# Editing a nanobody against a glutaredoxin-like protein

Our target was a glutaredoxin-like protein from Actinomycetes: MADSQASTSPQSSDRQAIEVYWRPGCPFCRRLMRALRGSGLTLREVNIWEDAEAAARVRSVADGNETVPTVFIGDRALVNPSSRQVFAAIGHQPPPRLWDRLRGR

And this was our starting nanobody: QVQLQESGGGLVQAGGSLRLSCAASGYTVSTNAMGWYRQAPGKEREFVAAIFSDGDTDYADSVKGRFTISRDNAKNTVYLQMNSLKPEDTAVYYCAAFKEGYDIPSYWGQGTQVTVSS

A model of the two together, with the target as the first chain:
């Protein structure tokens, strides 16, 4: 089977690596990660204060600054995005809520 | 020129309450993120609370449920209501101002001492 994850269906978000680069004490990082976790996305969270290569990767896309949060979706970088901007970039549609499924939605 | 002036610190018994104020000038509270940080002797400055331009808030786990950040846009002032104070809340509290999306505060107040006695 070559690639069973070629579509933007509900399983496409599990295929793309969504990486959130953050640092301790950053309220924008905390806010973004809370929103993304609450939507059911699987995240790789990278603390740039503990990983010099991660900090350098952020500098390469943020005009030499260590601006966080910075989200990588594969090679695509979103510097200081809102959660809505992240969702738009990945084509995310949150899973249906349990009670909506029980009511036949 | 941006100035942040904290007030409301002091000595309080454990279990008591204090309200800190941070009056801003040269910086519009309603359109920018604001936060509170604290630094106890011998420790690094740590995040306490933030209020974002859209009114959303966030809190460090250690203060969640006890502290409330709020603002009064007409007075260009941010508040930190601190309830159920504990001796471990003893610190210098700093008001901080961000441009939305930046991870390092652009401006700091001078700090106000909060001391919680047992």
């Amino acid at each position: 089977m070559a690639d069973s994850q070629a579509s933007t269906s509900p399983q496409s978000s599990d295929r793309q690596a969504i990486e959130v680069y953050w640092r301790p004490g950053c309220p924008f990082c905390r806010r973004l990660m809370r929103a993304l976790r609450g939507s059911g996305l699987t995240l790789r969270e990278v603390n740039i204060w503990e990983d010099a290569e991660a900090a350098a990767r952020v500098r390469s896309v943020a005009d030499g600054n260590e601006t966080v949060p910075t989200v990588f979706i594969g090679d695509r970088a979103l510097v200081n995005p809102s959660s809505r901007q992240v969702f738009a970039a990945i084509g995310h549609q949150p899973p249906p809520r349990l009670w909506d499924r029980l009511r036949g939605r | 020129q941006v100035q942040l002036q904290e007030s409301g610190g002091g000595l309080v018994q454990a279990g008591g309450s204090l309200r800190l104020s941070c009056a801003a000038s040269g910086y519009t509270v309603s359109t920018n993120a604001m936060g509170w940080y604290r630094q106890a002797p011998g420790k690094e400055r740590e995040f306490v609370a933030a209020i974002f331009s859209d009114g959303d808030t966030d809190y460090a786990d250690s203060v969640k449920g006890r502290f409330t950040i709020s603002r009064d846009n007409a007075k260009n002032t941010v508040y930190l209501q601190m309830n159920s104070l504990k001796p471990e809340d003893t610190a210098v509290y700093y008001c901080a101002a961000f441009k939305e999306g930046y991870d390092i505060p652009s401006y700091w107040g001078q700090g106000t001492q909060v001391t919680v006695s047992s």

The site on the target comprised helical residues Pro27, Phe28, Arg30, Arg31 and Arg34, together with loop residues Arg23, Gly25, Trp49, Asn65, Glu66, Thr67, Val68 and Asn80. The binder's CDR2 faced the helix, while its CDR3 reached both the helix and the loops.

Every structure and outcome here was computed, with the predicted interface as the basis for judgment, and nothing was measured. A script edited the best design so far, which I'll call the template. Edited residues are always the binder's and their contact partners the target's. Numbering runs sequentially along each chain, without an antibody scheme.

## Asp54Pro/Asp56Gly/Phe98Leu

In CDR2, Asp54 formed a salt bridge with target Arg31, and Asp56 with Arg31 and Arg34. In CDR3, Phe98 rested against Pro27 and Phe28. If these edits were made, the binder was predicted to bind worse. No reliable pose emerged, but losing negative charge and aromatic surface together was a plausible cause.

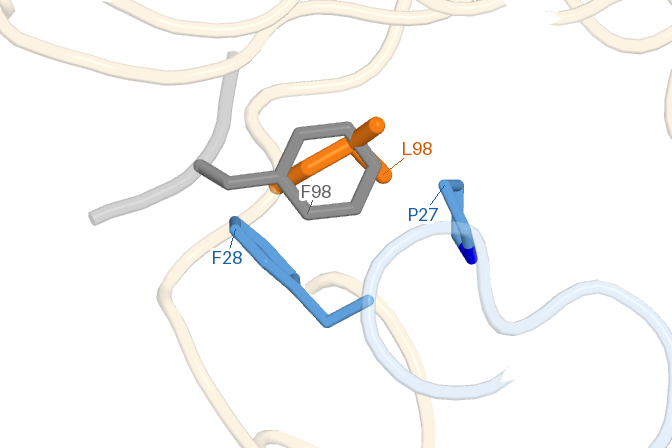
Phe98Leu is shown beside target Pro27 and Phe28, with the old side chain gray, the new one orange and target residues blue. In every panel, a dashed line is a polar contact in that particular model; only those that persist from model to model count as bonds in the text.

## Asp54Tyr/Tyr102Met

Asp54 paired with target Arg31, while Tyr102 in CDR3 only grazed Phe28 and Asn80. Should both be replaced, recognition was expected to deteriorate. The complex could not be modelled with confidence. Tyrosine could not supply aspartate's charge, though the methionine may also have mattered.

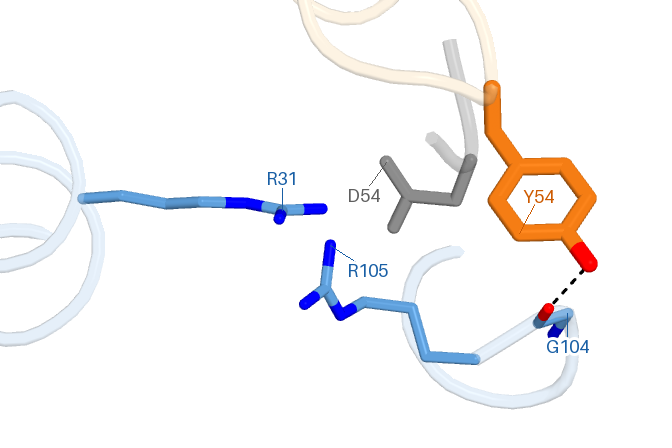
Asp54Tyr is shown with target Arg31, Gly104 and Arg105.

## Ala33Val/Lys99Arg

Ala33 in CDR1 lay against target Phe28, and Lys99 in CDR3 had no lasting contact. Here the mutant was predicted to bind far more strongly, and it became the template. Val33 still met Phe28, Arg99 found no steady partner, and framework Tyr37 gained packing against Gly25. Valine's extra methyl groups may have filled the space beside the ring, but neither edit was tested alone.

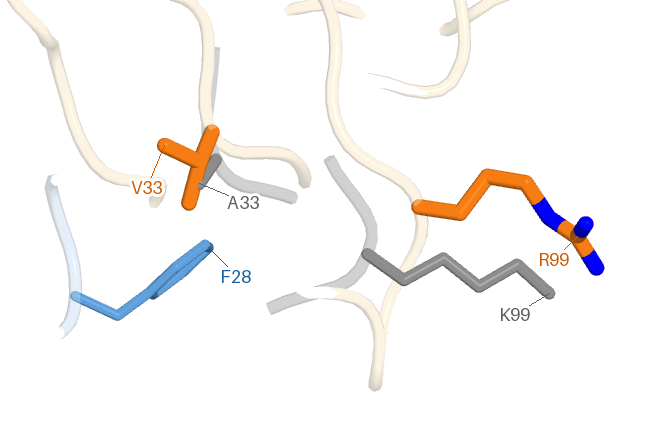
Ala33Val/Lys99Arg is shown with target Phe28.

## Asp56Glu/Glu100Asp

Asp56 bridged target Arg31 and Arg34, whereas Glu100 in CDR3 held no steady contact. If these acids were swapped, the binder was expected to bind about equally well, so the template stayed. Glu56 kept the salt bridges and added packing against Arg31, and Asp100 remained unengaged. Preserving the charges probably preserved what mattered.

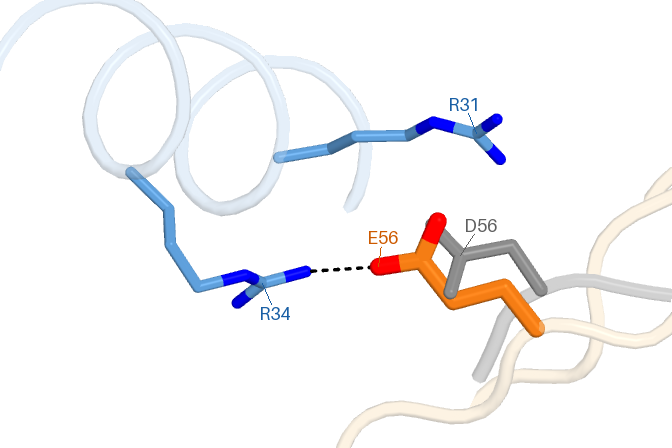
Asp56Glu is shown with target Arg31 and Arg34.

## Ala50Val/Asp58Gln/Asp103Gln

In CDR2, Ala50 touched target Pro27, and Asp58 bridged Arg30 and Arg34. In CDR3, Asp103 held Arg23 by a salt bridge and a backbone hydrogen bond, and leaned on Thr67 and Val68. With these edits, predicted recognition deteriorated sharply, leaving no trustworthy pose. Glutamine can hydrogen-bond but carries no charge, so both arginine patches probably lost an anchor.

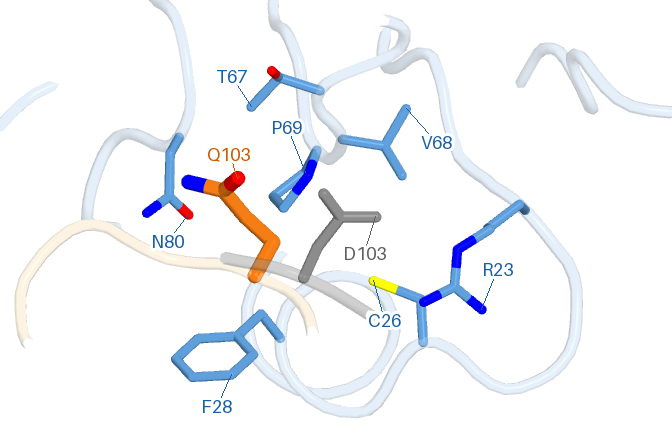
Asp103Gln is shown with target residues including Arg23, Thr67 and Val68.

## Phe52Tyr/Asp56Glu

Phe52 in CDR2 sat against target Pro27, Phe28 and Arg31, near the salt bridges of Asp56. This mutant was predicted to bind more strongly and became the template. Tyr52 gave up Phe28 but kept its other packing and hydrogen-bonded to the Pro27 backbone. Glu56 again bridged Arg31 and Arg34 and lay along Arg31. Since Asp56Glu had appeared in a neutral pair, I would suspect the new hydroxyl, although it was not isolated.

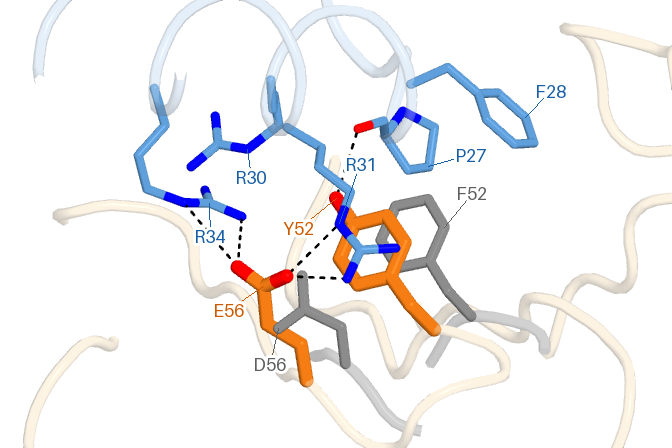
Phe52Tyr/Asp56Glu is shown with target Pro27, Phe28, Arg30, Arg31 and Arg34.

## Tyr52Glu/Asp103Thr

Tyr52 now engaged target Pro27 and Arg31, and Asp103 paired with Arg23. If both were changed, the binder was predicted to bind far worse. No dependable pose was found. An acid might seem attractive near arginine, but glutamate lacked a ring to cover proline, and threonine could not form a salt bridge.

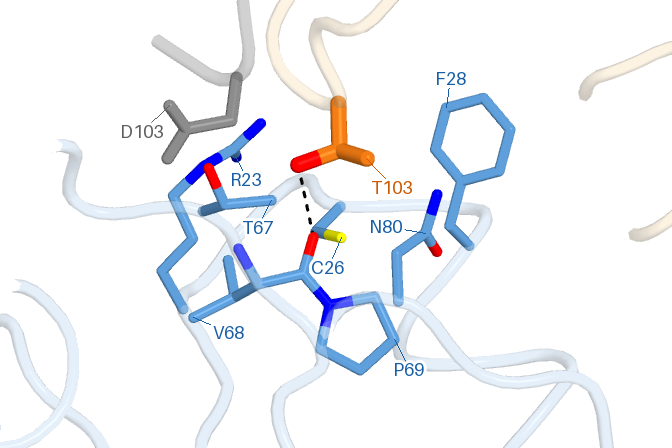
Asp103Thr is shown with target residues including Arg23, Thr67 and Val68.

## Tyr52Asp/Ile104Asn

Tyr52 covered target Pro27, while Ile104 in CDR3 just brushed Arg23. Should these edits be made, recognition was expected to deteriorate greatly. Again the pose was unresolved. Even with Asp103 intact, a mutant with an acid at position 52 fared poorly, suggesting that the ring mattered, though Asn104 could have contributed.

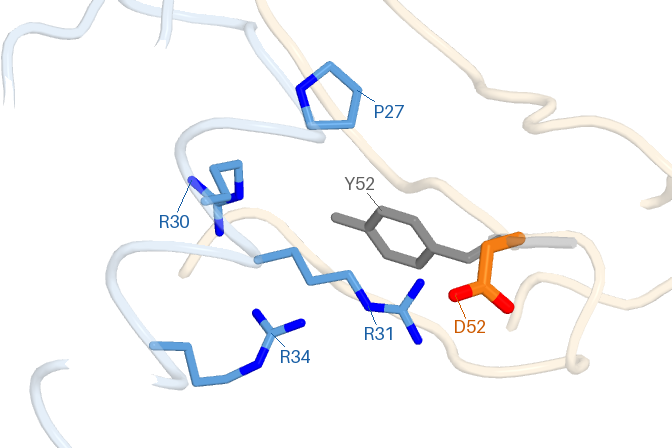
Tyr52Asp is overlaid on the template's pose, with target Pro27, Arg30, Arg31 and Arg34.

## Tyr52Phe/Glu56Asp/Tyr102Thr

Tyr52 hydrogen-bonded to target Pro27, Glu56 lay along Arg31, and Tyr102 skimmed Phe28. Predicted binding for this mutant was weaker than the template's. Phe52 regained Phe28 but lost the hydrogen bond, Asp56 kept only its salt bridges, and Thr102 remained peripheral. Undoing the earlier CDR2 pair probably undid its benefit.

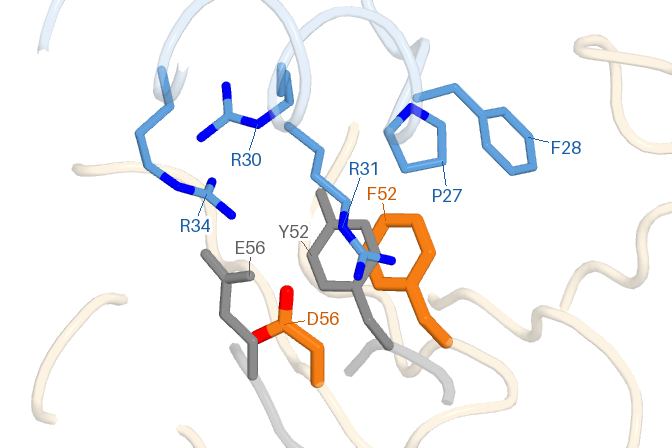
Tyr52Phe/Glu56Asp is shown with target Pro27, Phe28, Arg30, Arg31 and Arg34.

## Tyr52Lys/Asp103Asn

Tyr52 rested on target Pro27 and Arg31, and Asp103 bridged Arg23. If these edits were made, the binder was expected to bind much worse. The modelling gave no convincing pose. Lysine brought positive charge toward arginines while asparagine removed negative charge, and either could have hurt.

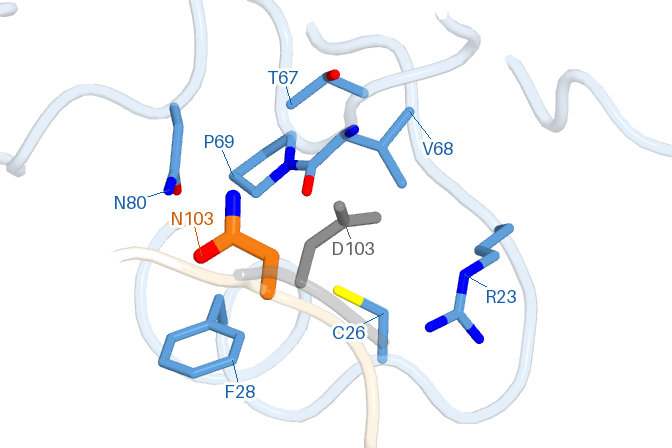
Asp103Asn is overlaid on the template's pose, with target residues including Arg23, Thr67 and Val68.

## Asp54Lys/Asp58Glu/Tyr59Met

All of these sat in CDR2: Asp54 paired with target Arg31, Asp58 with Arg30 and Arg34, and the Tyr59 backbone hydrogen-bonded to Arg30. With them replaced, predicted recognition fell steeply, and the pose was uncertain. Charge reversal beside Arg31 was the likeliest culprit, so this told us little about glutamate at position 58.

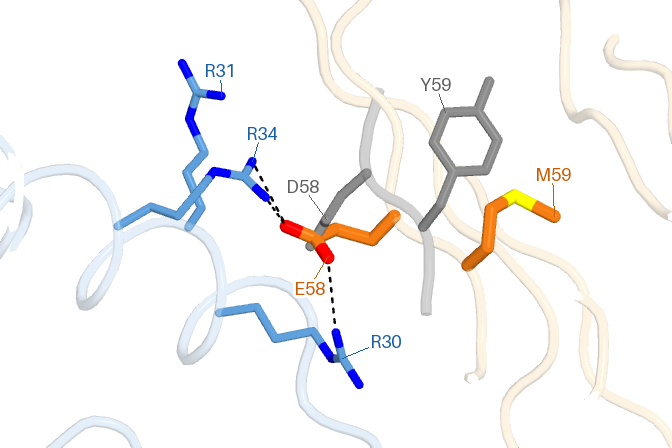
Asp58Glu/Tyr59Met is shown with target Arg30, Arg31 and Arg34.

## Glu56Ile/Asp58Leu

Between them, Glu56 and Asp58 bridged target Arg30, Arg31 and Arg34. The mutant was predicted to bind far less strongly than the template, and it adopted a different pose. Leu58 landed on target Pro27, Phe28 and Arg31, while Ile56 merely grazed target Ser82, Arg84 and Leu102. The acids had apparently helped set the binder's orientation, which hydrocarbon side chains could not maintain.

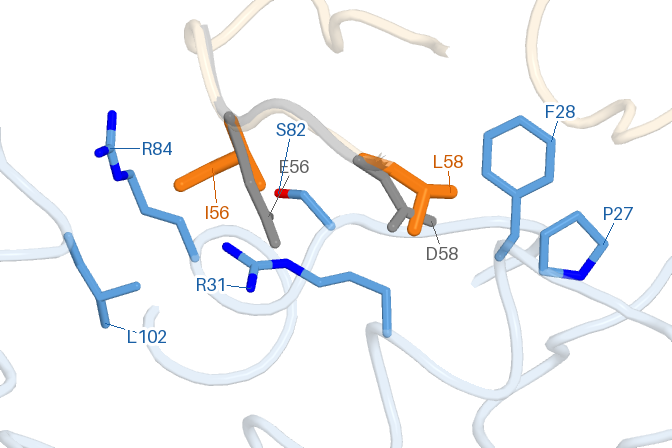
Glu56Ile/Asp58Leu is shown with target Pro27, Phe28, Arg31, Ser82, Arg84 and Leu102, with the template overlaid on the mutant's pose.

## Ala50Gly/Asp103Asn

Ala50 touched target Pro27, and Asp103 bridged Arg23. If both edits were made, the binder was predicted to bind far worse. Gly50 lost its contact. Asn103 kept the backbone hydrogen bond to Arg23, packed against Phe28 and Val68, and hydrogen-bonded to the Val68 backbone, but the salt bridge was gone. Neutral contacts seemed a poor substitute for charge, although glycine may have added to the cost.

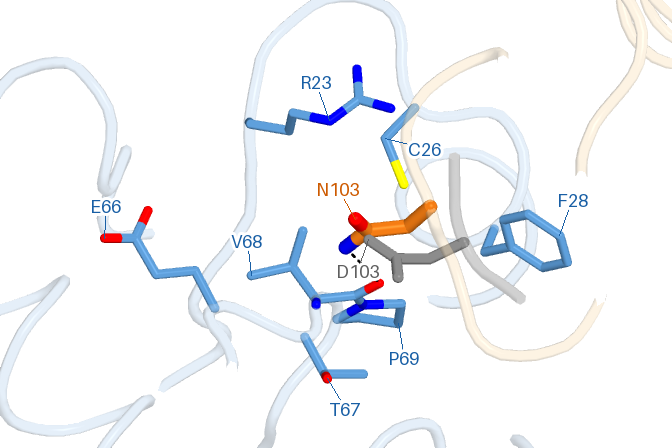
Asp103Asn is shown with target residues including Arg23, Phe28 and Val68.

## Asp54Gln/Asp103Tyr

Asp54 and Asp103 paired with target Arg31 and Arg23, respectively. Should both be changed, recognition was expected to deteriorate severely. Gln54 held no lasting contact, and Tyr103 only brushed Thr67. Losing salt bridges in both CDR2 and CDR3 probably loosened the whole interface.

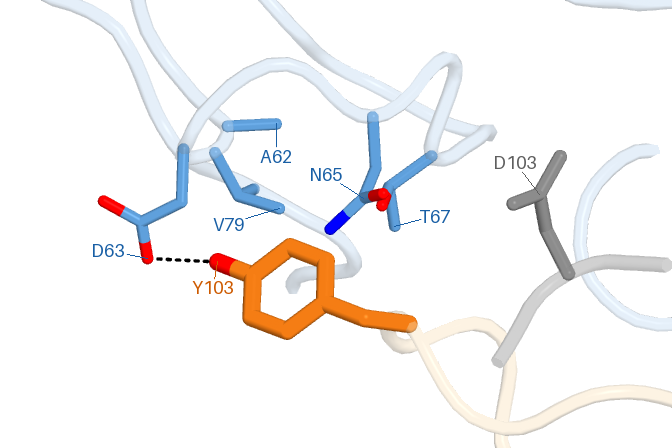
Asp103Tyr is shown with target residues including Asn65 and Thr67, with the template overlaid on the mutant's pose.

## Asp58Tyr/Tyr59Gln/Ile104Val

Asp58 bridged target Arg30 and Arg34, the Tyr59 backbone bonded to Arg30, and Ile104 grazed Arg23. This mutant's predicted binding was much weaker than the template's. Tyr58 hydrogen-bonded to the Gly25 backbone and lay against Gly25, Pro27 and Arg30. However, Gln59 disengaged, Glu56 lost its packing on Arg31, and Val104 stayed marginal. The ring's new contacts apparently could not repay the lost charge pairing.

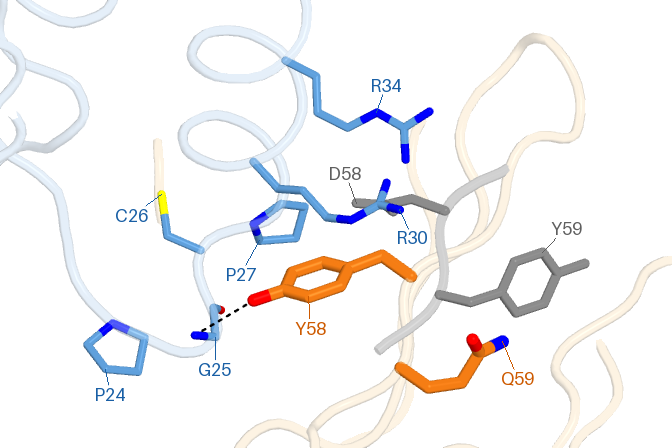
Asp58Tyr/Tyr59Gln is shown with target residues including Gly25, Pro27, Arg30 and Arg34.

## Glu56Trp/Ile104Tyr

Glu56 bridged target Arg31 and Arg34, while Ile104 hardly reached Arg23. If these aromatics were introduced, the binder was expected to bind far worse. Trp56 packed against the same arginines without salt bridges. Tyr104 made only slight contact, and neighbouring Asp103 lost its salt bridge to Arg23. Added bulk may thus have disturbed charge pairing indirectly as well.

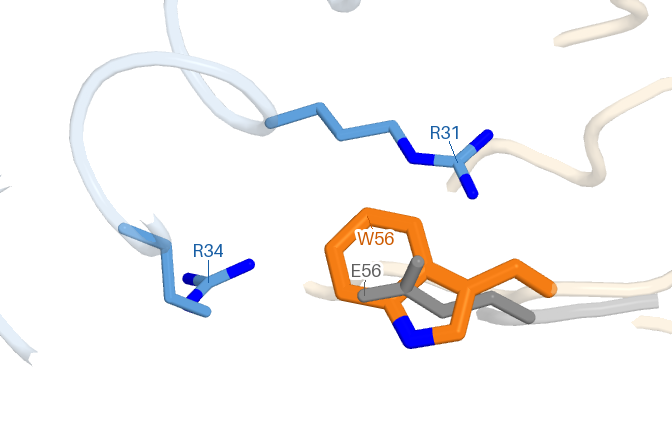
Glu56Trp is shown with target Arg31 and Arg34.

## Ala50Asp/Asp58Asn

Ala50 lay against target Pro27, and Asp58 paired with Arg30 and Arg34. With these edits, predicted recognition deteriorated greatly, and no credible pose emerged. Net charge was unchanged, so placement probably mattered: an acid had left the arginines and appeared beside a nonpolar proline.

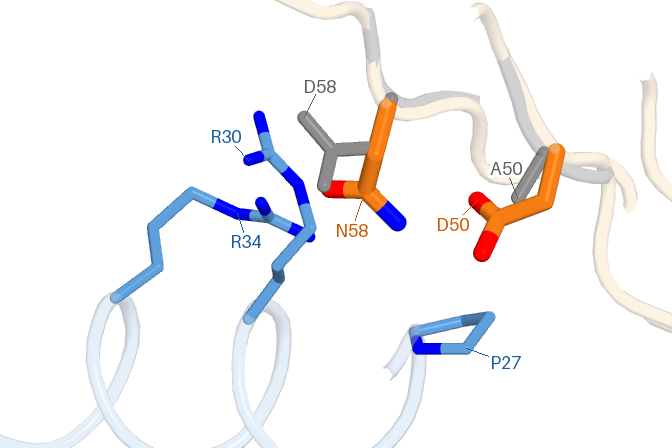
Ala50Asp/Asp58Asn is overlaid on the template's pose, with target Pro27, Arg30 and Arg34.

## Glu100Asp/Tyr102Ser/Pro105Asp

Within CDR3, Glu100 had no steady partner, Tyr102 skimmed target Phe28, and Pro105 grazed Arg23. The mutant was predicted to bind more strongly and became the template. Asp100 lightly touched Phe28 and Asn80, Ser102 brushed Asn65 and Thr67, and Asp105 had no lasting contact.

Elsewhere, binder Gly101 gained a backbone-to-backbone hydrogen bond with target Val68. Binder Phe47 and Ala50 lost their packing on Gly25 and Pro27, respectively, and Asp103 lost its backbone bond to Arg23 while keeping the salt bridge. The loop may have settled more comfortably, but the contacts did not single out any edit.

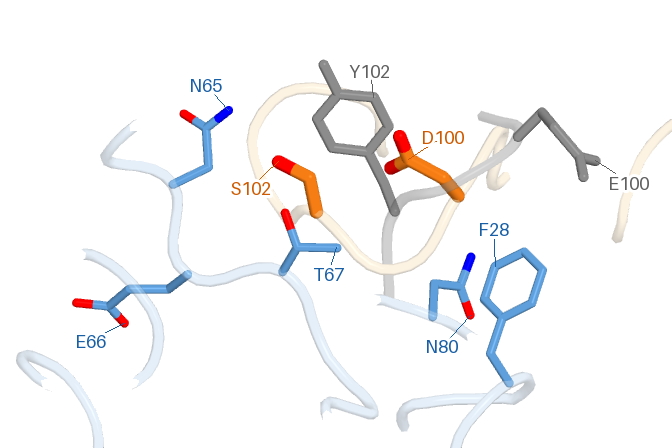
Glu100Asp/Tyr102Ser is shown with target Phe28, Asn65, Glu66, Thr67 and Asn80, with the previous template overlaid on the mutant's pose.

## What this target wanted

That mutant was the best overall, with a confidently modelled interface and far better predicted binding than the start. It carried Ala33Val/Phe52Tyr/Asp56Glu/Lys99Arg/Glu100Asp/Tyr102Ser/Pro105Asp.

Here is its sequence: QVQLQESGGGLVQAGGSLRLSCAASGYTVSTNVMGWYRQAPGKEREFVAAIYSDGETDYADSVKGRFTISRDNAKNTVYLQMNSLKPEDTAVYYCAAFRDGSDIDSYWGQGTQVTVSS

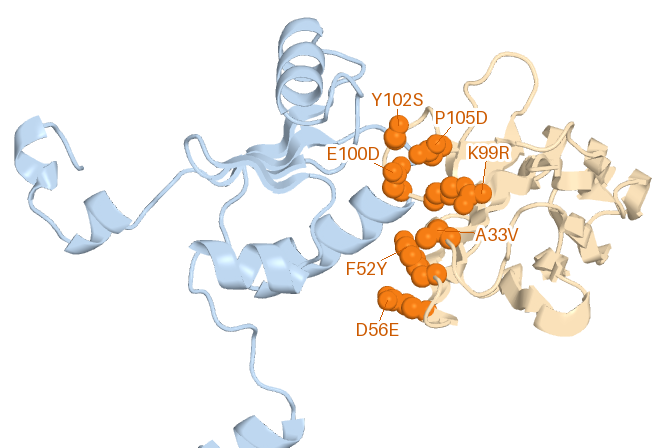
The whole final complex is shown with the target pale blue, the binder pale orange and side chains that differ from the start as orange spheres.

So what did the predictions favor? First, they favored acids facing the target's arginines: binder Asp54 at Arg31, Glu56 or Asp56 at Arg31 and Arg34, Asp58 at Arg30 and Arg34, and Asp103 at Arg23. Every mutant that removed one of these charges fared worse, though always alongside other edits.

Second, they favored nonpolar cover for target Pro27 and Phe28, supplied by binder Val33 and Phe98, with an aromatic ring at position 52, preferably a tyrosine bonding to the Pro27 backbone. Around that core, binder Tyr37, Tyr59 and Gly101 hydrogen-bonded to target Gly25, Arg30 and Val68, respectively. The loosely engaged CDR3 positions 99, 100, 102 and 105 offered room for change.

The predictions argued against charged side chains at binder positions 50 and 52, against positive charge facing Arg31, and against trading a salt bridge for an amide or a larger hydrophobic surface, even when the replacement found contacts of its own.